# Minibinder variants against a response regulatory domain-containing protein from Pseudomonadota

Target sequence: MRVLIVEDEFLIAKLLEDVVENGGHEAIGPVSTVEQALAYAPRTDIALVDLNLSDGNSGQLLARRLIDRFGIDVIFVTGDPTSVQQGFDGALAVVNKPFRDEEITGALTLALDKRSRSVARRVAP

Starting binder sequence: SRREWREMPEELKREIARELLDIFFEVYGMPESDYERAFRELMSFSNLEMFQLFKLIYNRVKDRDEEKKRRLLRVYYDFVNN

Predicted complex (target, then binder):
């Protein structure tokens, strides 16, 4: 899968990129702004999105647009997961920082399984 | 039991962080303009994130650059023994 990484912490973004690629996926970005992320949306299968981008609440706004406009699954990777669970609908998963590699690859497997089921329904009338 | 990275004395943390980032920036060819921001990030890492960063760099250099590998392992020794 093509996995967009939206993270404004430079070193964390590099760690995420490594985990994604070691999981057999293609890392896209990393990018740090809503505008940069939306430019990649047409080439994105799934996004890893940090809630705590440098401009405040932009992670939730971005996730809403990726889901609603592009049908992209979103996994939040954040140090403050409780704010998502209370006010955001439709995220595939939430992974806490600091993350373990298996938490990221496990969430990507959920996304892959979901996409496989959706494709099967379209082909099998 | 070892001290957590966040609990290390500030002077020791700065020394380790600078050595580690010098290697990281050399390995990945990163522009110096990103250094101060990366330094602040590293100072606030958890132990897990520190181990992940050491592992990332080690895997990049272990079969490619013996001198950088040895530098990294010396920094790692200081990290785990303080």

All structures and effects on binding come from a structure prediction model and should be read as plausible estimates, not measurements.

## M30E+R37K

The binder mutations M30E+R37K are predicted to strengthen binding relative to the starting design. In a loop, E30 rests against target F10, as methionine does. In helix 2, R37 only grazes target D8 and F10, whereas K37 hydrogen-bonds to the D8 backbone. Binder F25 also gains contact with target F10. These additions may explain the gain, although neither mutation is tested alone. Both are carried forward.

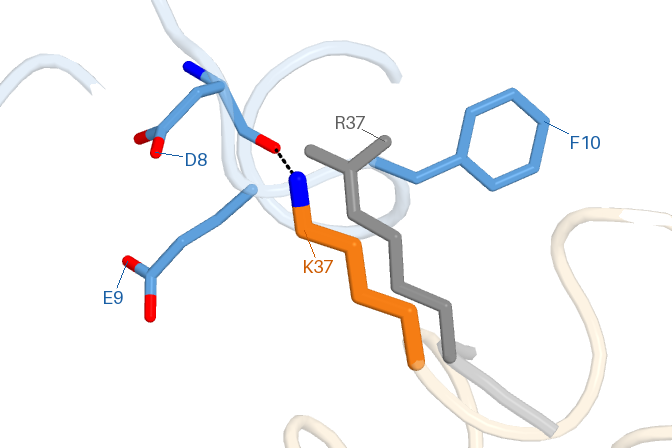
R37K with target D8, E9 and F10, showing the old side chain in gray, the new one in orange and target residues in blue. Only one of the repeated predictions is pictured each time, with dashes for its possible hydrogen bonds; some don't hold up in repeat predictions, and the text doesn't count them.

## E41F+K55R

E41F+K55R is expected to reduce affinity sharply compared with the best design so far and is not kept. E41, in helix 2, hydrogen-bonds to the backbone of target F10, L11 and I12. Phenylalanine cannot form these bonds and touches only target E9, while binder K37, L42 and E49 also lose contacts. In helix 3, R55 keeps the lysine's salt bridge to target D101 and adds one to D18, so position 41 is the likelier cause.

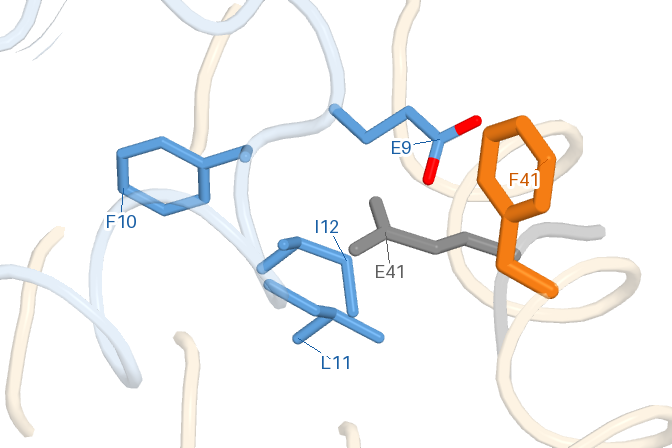
E41F with target E9, F10, L11 and I12.

## E49K+Q52M

With E49K+Q52M, predicted binding is far weaker, and the binder cannot be placed reliably. Both sites lie in helix 3, where E49 contacts target I12 and P98, and Q52 lies against target L15 while hydrogen-bonding to D101 and the F99 backbone. Lysine reverses the charge at one site and methionine removes the amide at the other, so either could contribute. Neither is retained.

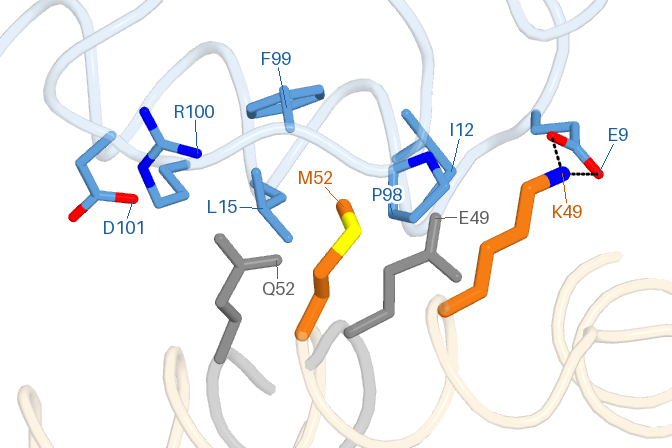
E49K and Q52M with target residues including I12, L15, P98, F99 and D101.

## E32P+K55R

E32P+K55R is expected to enhance affinity and becomes the best design so far. Position 32, in helix 2, has no consistent target contact before or after, and R55 pairs with target D101 just as lysine does. These contacts do not explain the gain. Proline may steady the start of the helix, or arginine's broad guanidinium group may suit the target carboxylate better.

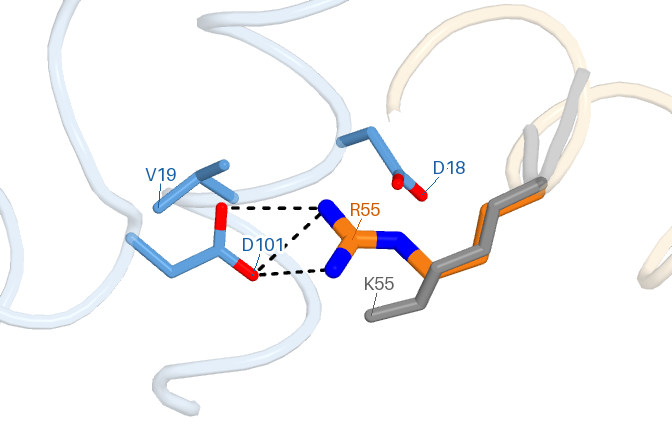
K55R with target D18, V19 and D101.

## L21Y+E30D+R55I

The combination L21Y+E30D+R55I is predicted to weaken binding greatly, gives no dependable model of the complex and is set aside. In the best design so far, L21 of helix 1 touches target L11, while E30 and R55 form salt bridges with target K14 and D101, respectively. Tyrosine may crowd the first site, the shorter aspartate may reach its partner less easily, and isoleucine has no charge to offer.

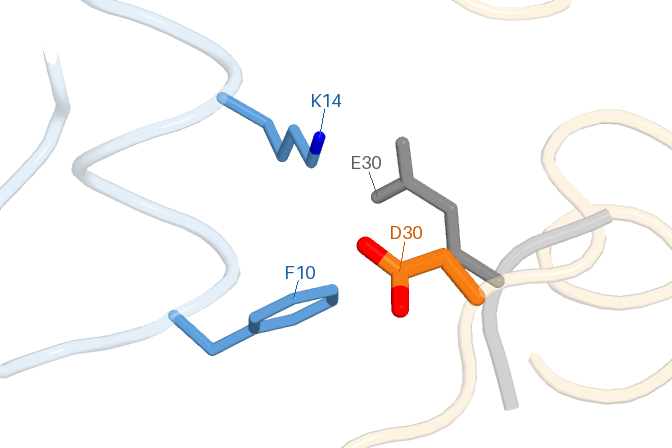
E30D with target F10 and K14.

## D34L+K37A+L53F

D34L+K37A+L53F is predicted to strengthen binding, and all three mutations are carried forward. In helix 2, D34 makes no lasting contact, but L34 settles against target F10. In helix 3, F53 reaches target L11 as well as L15, which leucine already contacts. A37 gives up the hydrogen bond to the target D8 backbone. Wider coverage of the target's nonpolar side chains plausibly outweighs that loss.

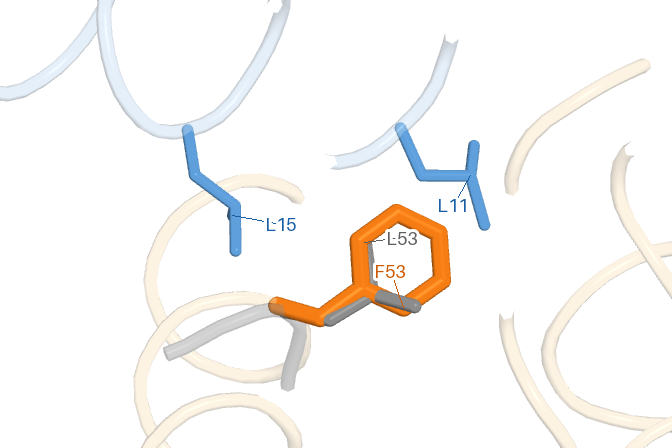
L53F with target L11 and L15.

## E30K+Q52M+F53L

Expected affinity falls with E30K+Q52M+F53L, so the best design so far stands. K30 loses the glutamate's contacts with target F10 and K14, perhaps because the two lysines repel. M52 touches target L15 and F99 but lacks the glutamine's hydrogen bonds, and L53 no longer reaches target L11. Binder E49 and R55 also lose contacts that the best design so far makes with target L15 and D18, respectively. The cost cannot be assigned to one mutation.

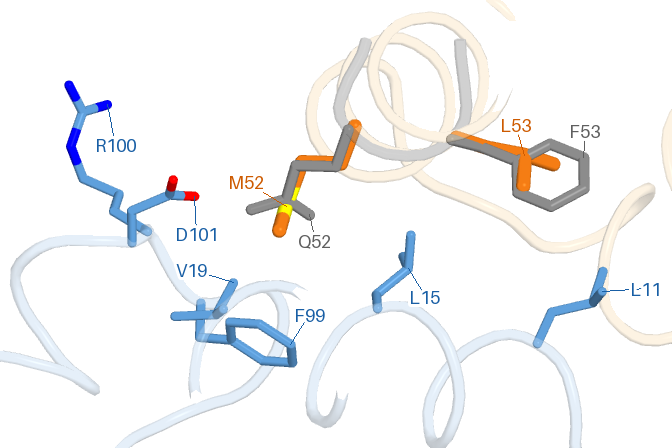
Q52M and F53L with target residues including L11, L15, F99 and D101.

## E41R+L48M+R55I

E41R+L48M+R55I is expected to reduce affinity severely and is discarded. Its placement on the target is uncertain, so only the original contacts offer clues. Arginine cannot accept the backbone hydrogen bonds that E41 receives, and isoleucine cannot replace the R55 salt bridges to target D18 and D101. The effect of replacing L48, which lies in helix 3 against target P98 and R100, is unclear.

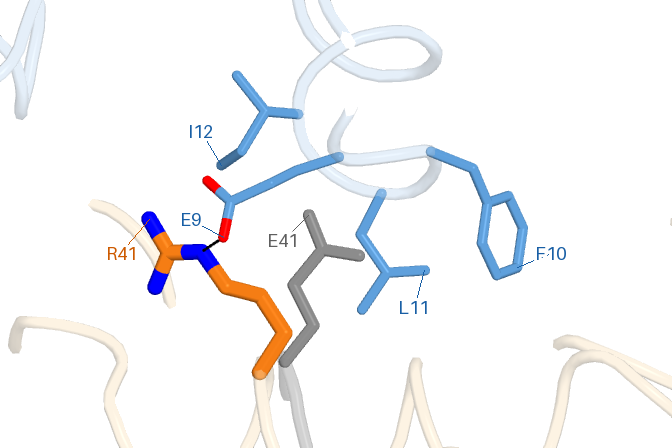
E41R with target E9, F10, L11 and I12.

## E41D+E49K

Much weaker binding is predicted for E41D+E49K, which has no well-defined bound position and is not kept. Aspartate preserves the charge of E41 but is one methylene shorter and may fall short of the backbone of target F10, L11 and I12. E49K, however, also alters a side chain that lies against target I12, L15 and P98, so a length requirement at position 41 remains an inference.

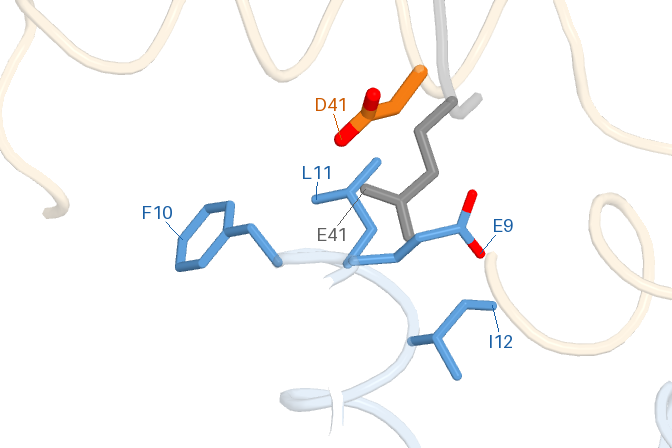
E41D with target E9, F10, L11 and I12.

## F53L+L56M

F53L+L56M leaves predicted binding essentially unchanged and is not adopted. L53 keeps its contact with target L15 but loses L11. Further along helix 3, L56 touches only target D18, whereas M56 also reaches K14 and L15. Binder E49 loses target L15, and binder R55 loses its salt bridge to target D18. The methionine's wider reach may offset these losses, or both mutations may matter little.

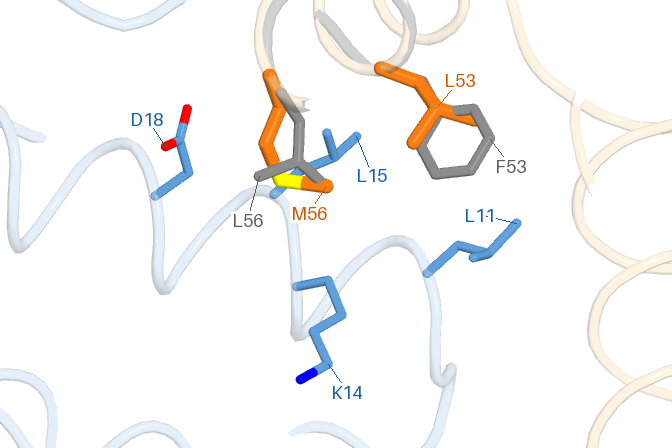
F53L and L56M with target L11, K14, L15 and D18.

## S1M+Q52L

S1M+Q52L is predicted to weaken binding and is dropped. The binder's first residue has no steady contact in either form, which points to position 52. Leucine there touches target L15 and F99 but cannot hydrogen-bond to D101 or the F99 backbone. Although binder L56 gains contact with target L15, nonpolar packing appears to be a poor substitute for the glutamine's polar interactions.

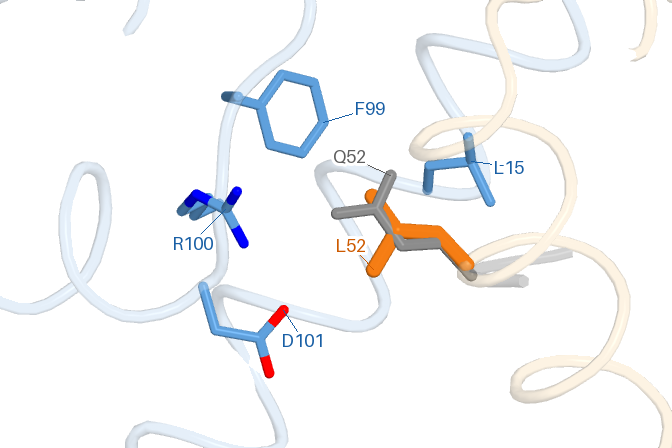
Q52L with target L15, F99, R100 and D101.

## R2P+E30K+A37R

R2P+E30K+A37R is expected to reduce affinity and is not carried forward. Binder position 2 stays clear of the target, and R37 only brushes target D8. K30 gives up both the contact with target F10 and the salt bridge to K14, while binder E41 loses its hydrogen bond to the target I12 backbone. The charge reversal at position 30 is a plausible cause, although it is not isolated.

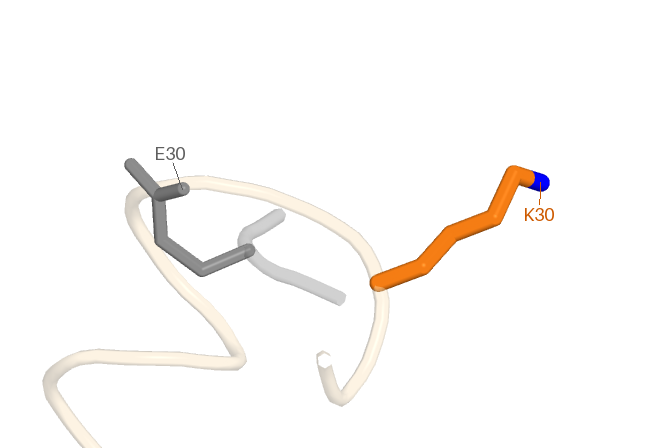
E30K, with the earlier binder superposed on the new pose and no target residue near enough to be drawn.

## E30M+Q52M+R55K

A large loss of affinity is predicted for E30M+Q52M+R55K, leaving the best design so far in place. M30 still touches target F10 but cannot form the salt bridge to K14. M52 lies against target L15 and F99 without the glutamine's hydrogen bonds, and K55 pairs with target D101 but not D18. Much of the packing survives, which suggests that the lost polar interactions together are costly.

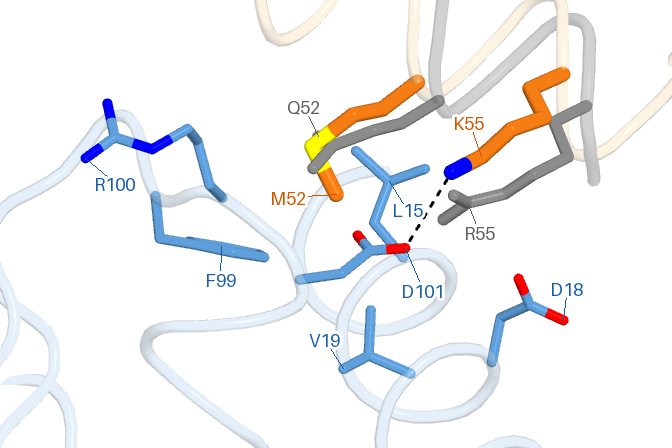
Q52M and R55K with target residues including L15, D18, F99 and D101.

## E30Q+E41F+E49Q

E30Q+E41F+E49Q is predicted to weaken binding drastically and is rejected. No reliable arrangement of the complex emerges once these interface carboxylates are removed. Glutamine keeps roughly the shape of E30 and E49 but cannot form the former's salt bridge to target K14. Phenylalanine again leaves position 41 unable to hydrogen-bond to the target backbone, which probably contributes.

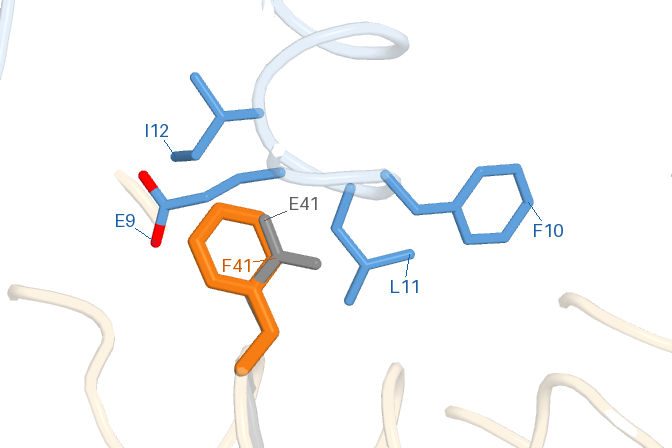
E41F with target E9, F10, L11 and I12, with the variant superposed on the earlier design's pose.

## E41R+L56H

Affinity is expected to drop steeply with E41R+L56H, and neither mutation is kept. The binder's position is too uncertain to describe new contacts. Arginine brings a positive hydrogen-bond donor to the backbone amides of target F10, L11 and I12, which are donors themselves and suit a carboxylate. Replacing L56, which touches target D18, may add to the loss.

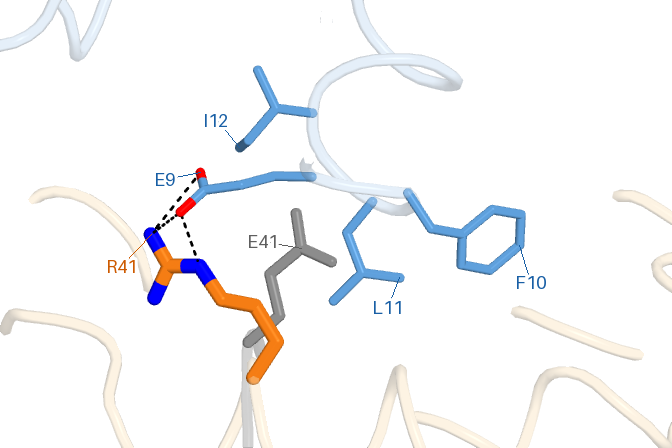
E41R alongside target E9, F10, L11 and I12.

## F45I+L56H

F45I+L56H is predicted to weaken binding greatly and is set aside. F45, in the loop between helices 2 and 3, covers target L11, I12 and L15, whereas I45 makes no lasting contact. H56 touches target L15, D18 and V19 and hydrogen-bonds to D18 and D101. Binder Y28 and R60 also engage target D18, while binder R55 releases it. The new polar contacts do not rescue the design, suggesting that the aromatic ring at position 45 is hard to replace.

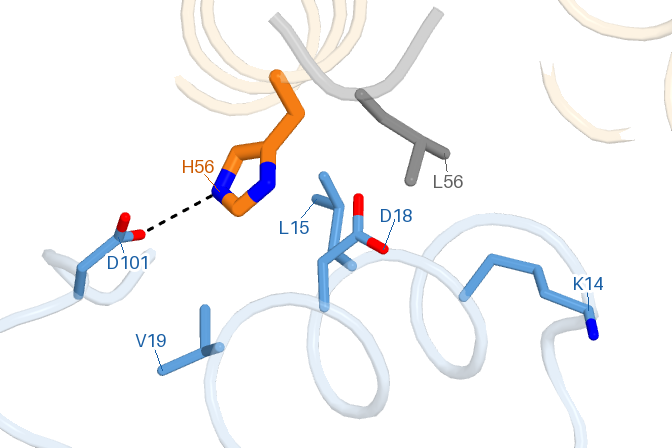
L56H with target K14, L15, D18, V19 and D101.

## L34F+S46V+F53L

L34F+S46V+F53L is expected to reduce affinity sharply and is not retained. F34 touches target F10, as leucine does, and V46 in the loop meets target P98 more fully than serine. L53 only skims target L11 and L15, and binder E49 loses target L15. These modest changes do not fully explain so large a loss, particularly since F53L is tolerated alongside L56M.

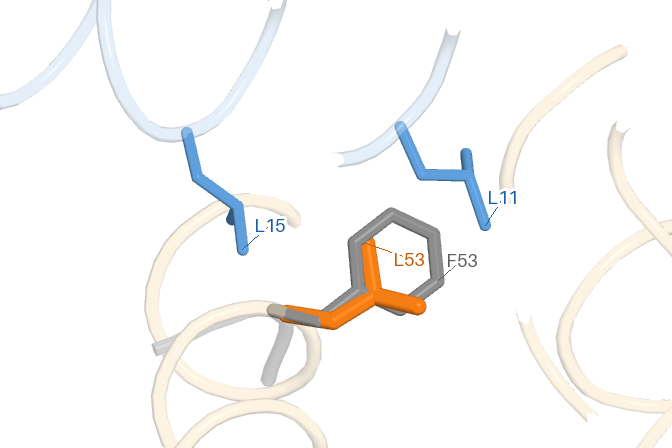
F53L with target L11 and L15.

## Q52F+F53V

Predicted binding is far weaker with Q52F+F53V, which yields no trustworthy complex and is discarded. Phenylalanine at position 52 adds bulk and cannot hydrogen-bond to target F99 or D101. Valine at position 53 is probably too short to span target L11 and L15, and its branching near the backbone is generally less favorable in a helix.

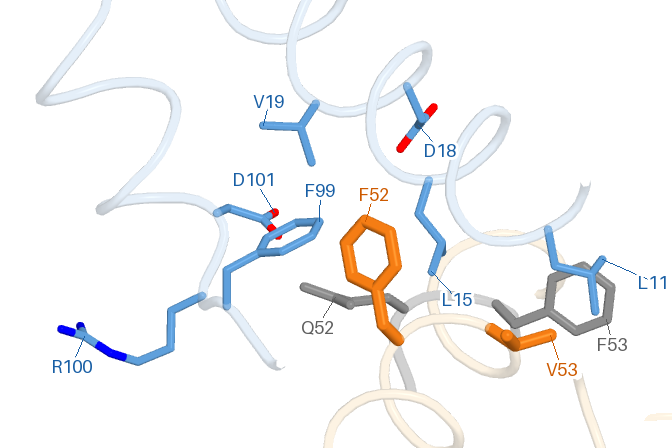
Q52F and F53V with target residues including L11, L15, F99 and D101.

## A38I+E41R+F45I

A38I+E41R+F45I is predicted to weaken binding severely, leaves the binder's placement unresolved and is not kept. All three original residues contact target L11. Isoleucine may be too large for the space that A38 of helix 2 occupies beside target F10 and L11. The other mutations remove the carboxylate that binds the target backbone and the ring that covers target L11, I12 and L15.

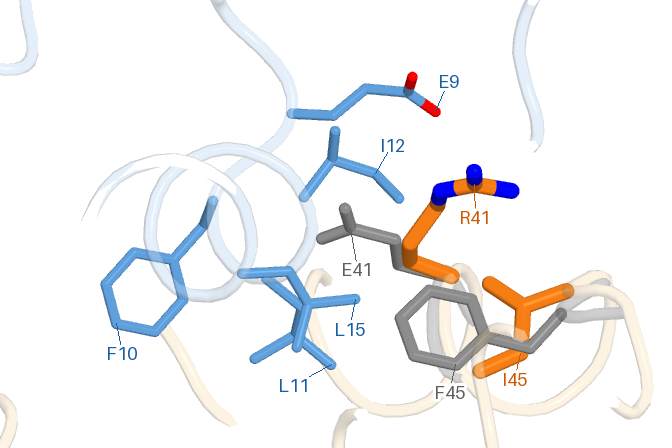
E41R and F45I with target E9, F10, L11, I12 and L15, with the variant superposed on the earlier design's pose.

## M30E+E32P+D34L+R37A+L53F+K55R

The best design overall is the one reached with D34L+K37A+L53F. It differs from the starting sequence by M30E+E32P+D34L+R37A+L53F+K55R and is predicted to bind far more strongly, with a confidently modelled interface.

Final binder sequence: SRREWREMPEELKREIARELLDIFFEVYGEPPSLYEAAFRELMSFSNLEMFQFFRLIYNRVKDRDEEKKRRLLRVYYDFVNN

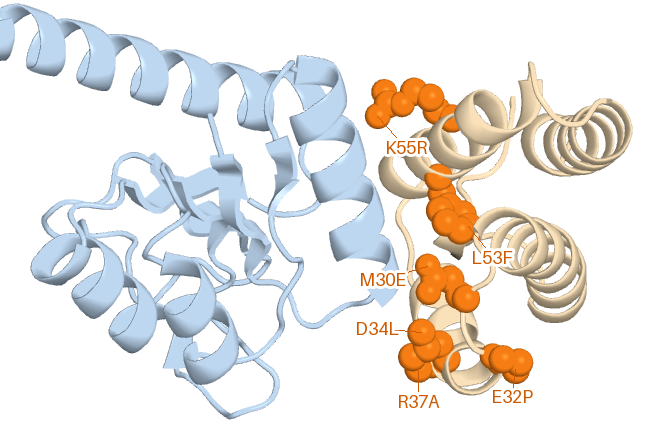
The final complex, with the target in pale blue, the binder in pale orange and side chains that differ from the start as orange spheres.

The predictions favor a binder that covers target F10, L11, I12 and L15 with nonpolar side chains. Binder L21, F24, L34, A38, L42, F45 and F53 supply this surface, while L48 and E49 extend it to target P98. Phenylalanine appears preferable to isoleucine at position 45. It also suits position 53, although leucine is tolerated there together with M56.

Around this patch, the predictions favor matched polar groups: glutamate at binder position 41 for the backbone at the start of the target helix bearing F10, L11 and I12; glutamine at 52 for target D101 and the F99 backbone; glutamate at 30 for target K14; and arginine at 55 for target D18 and D101.

The predictions disfavor replacing binder E41 or E49, placing a nonpolar residue at 52, putting lysine at 30 and removing the charge at 55. Added contacts elsewhere do not make up for such changes in these designs. Because every mutation is made in combination with others, each preference remains an inference from the pattern across designs.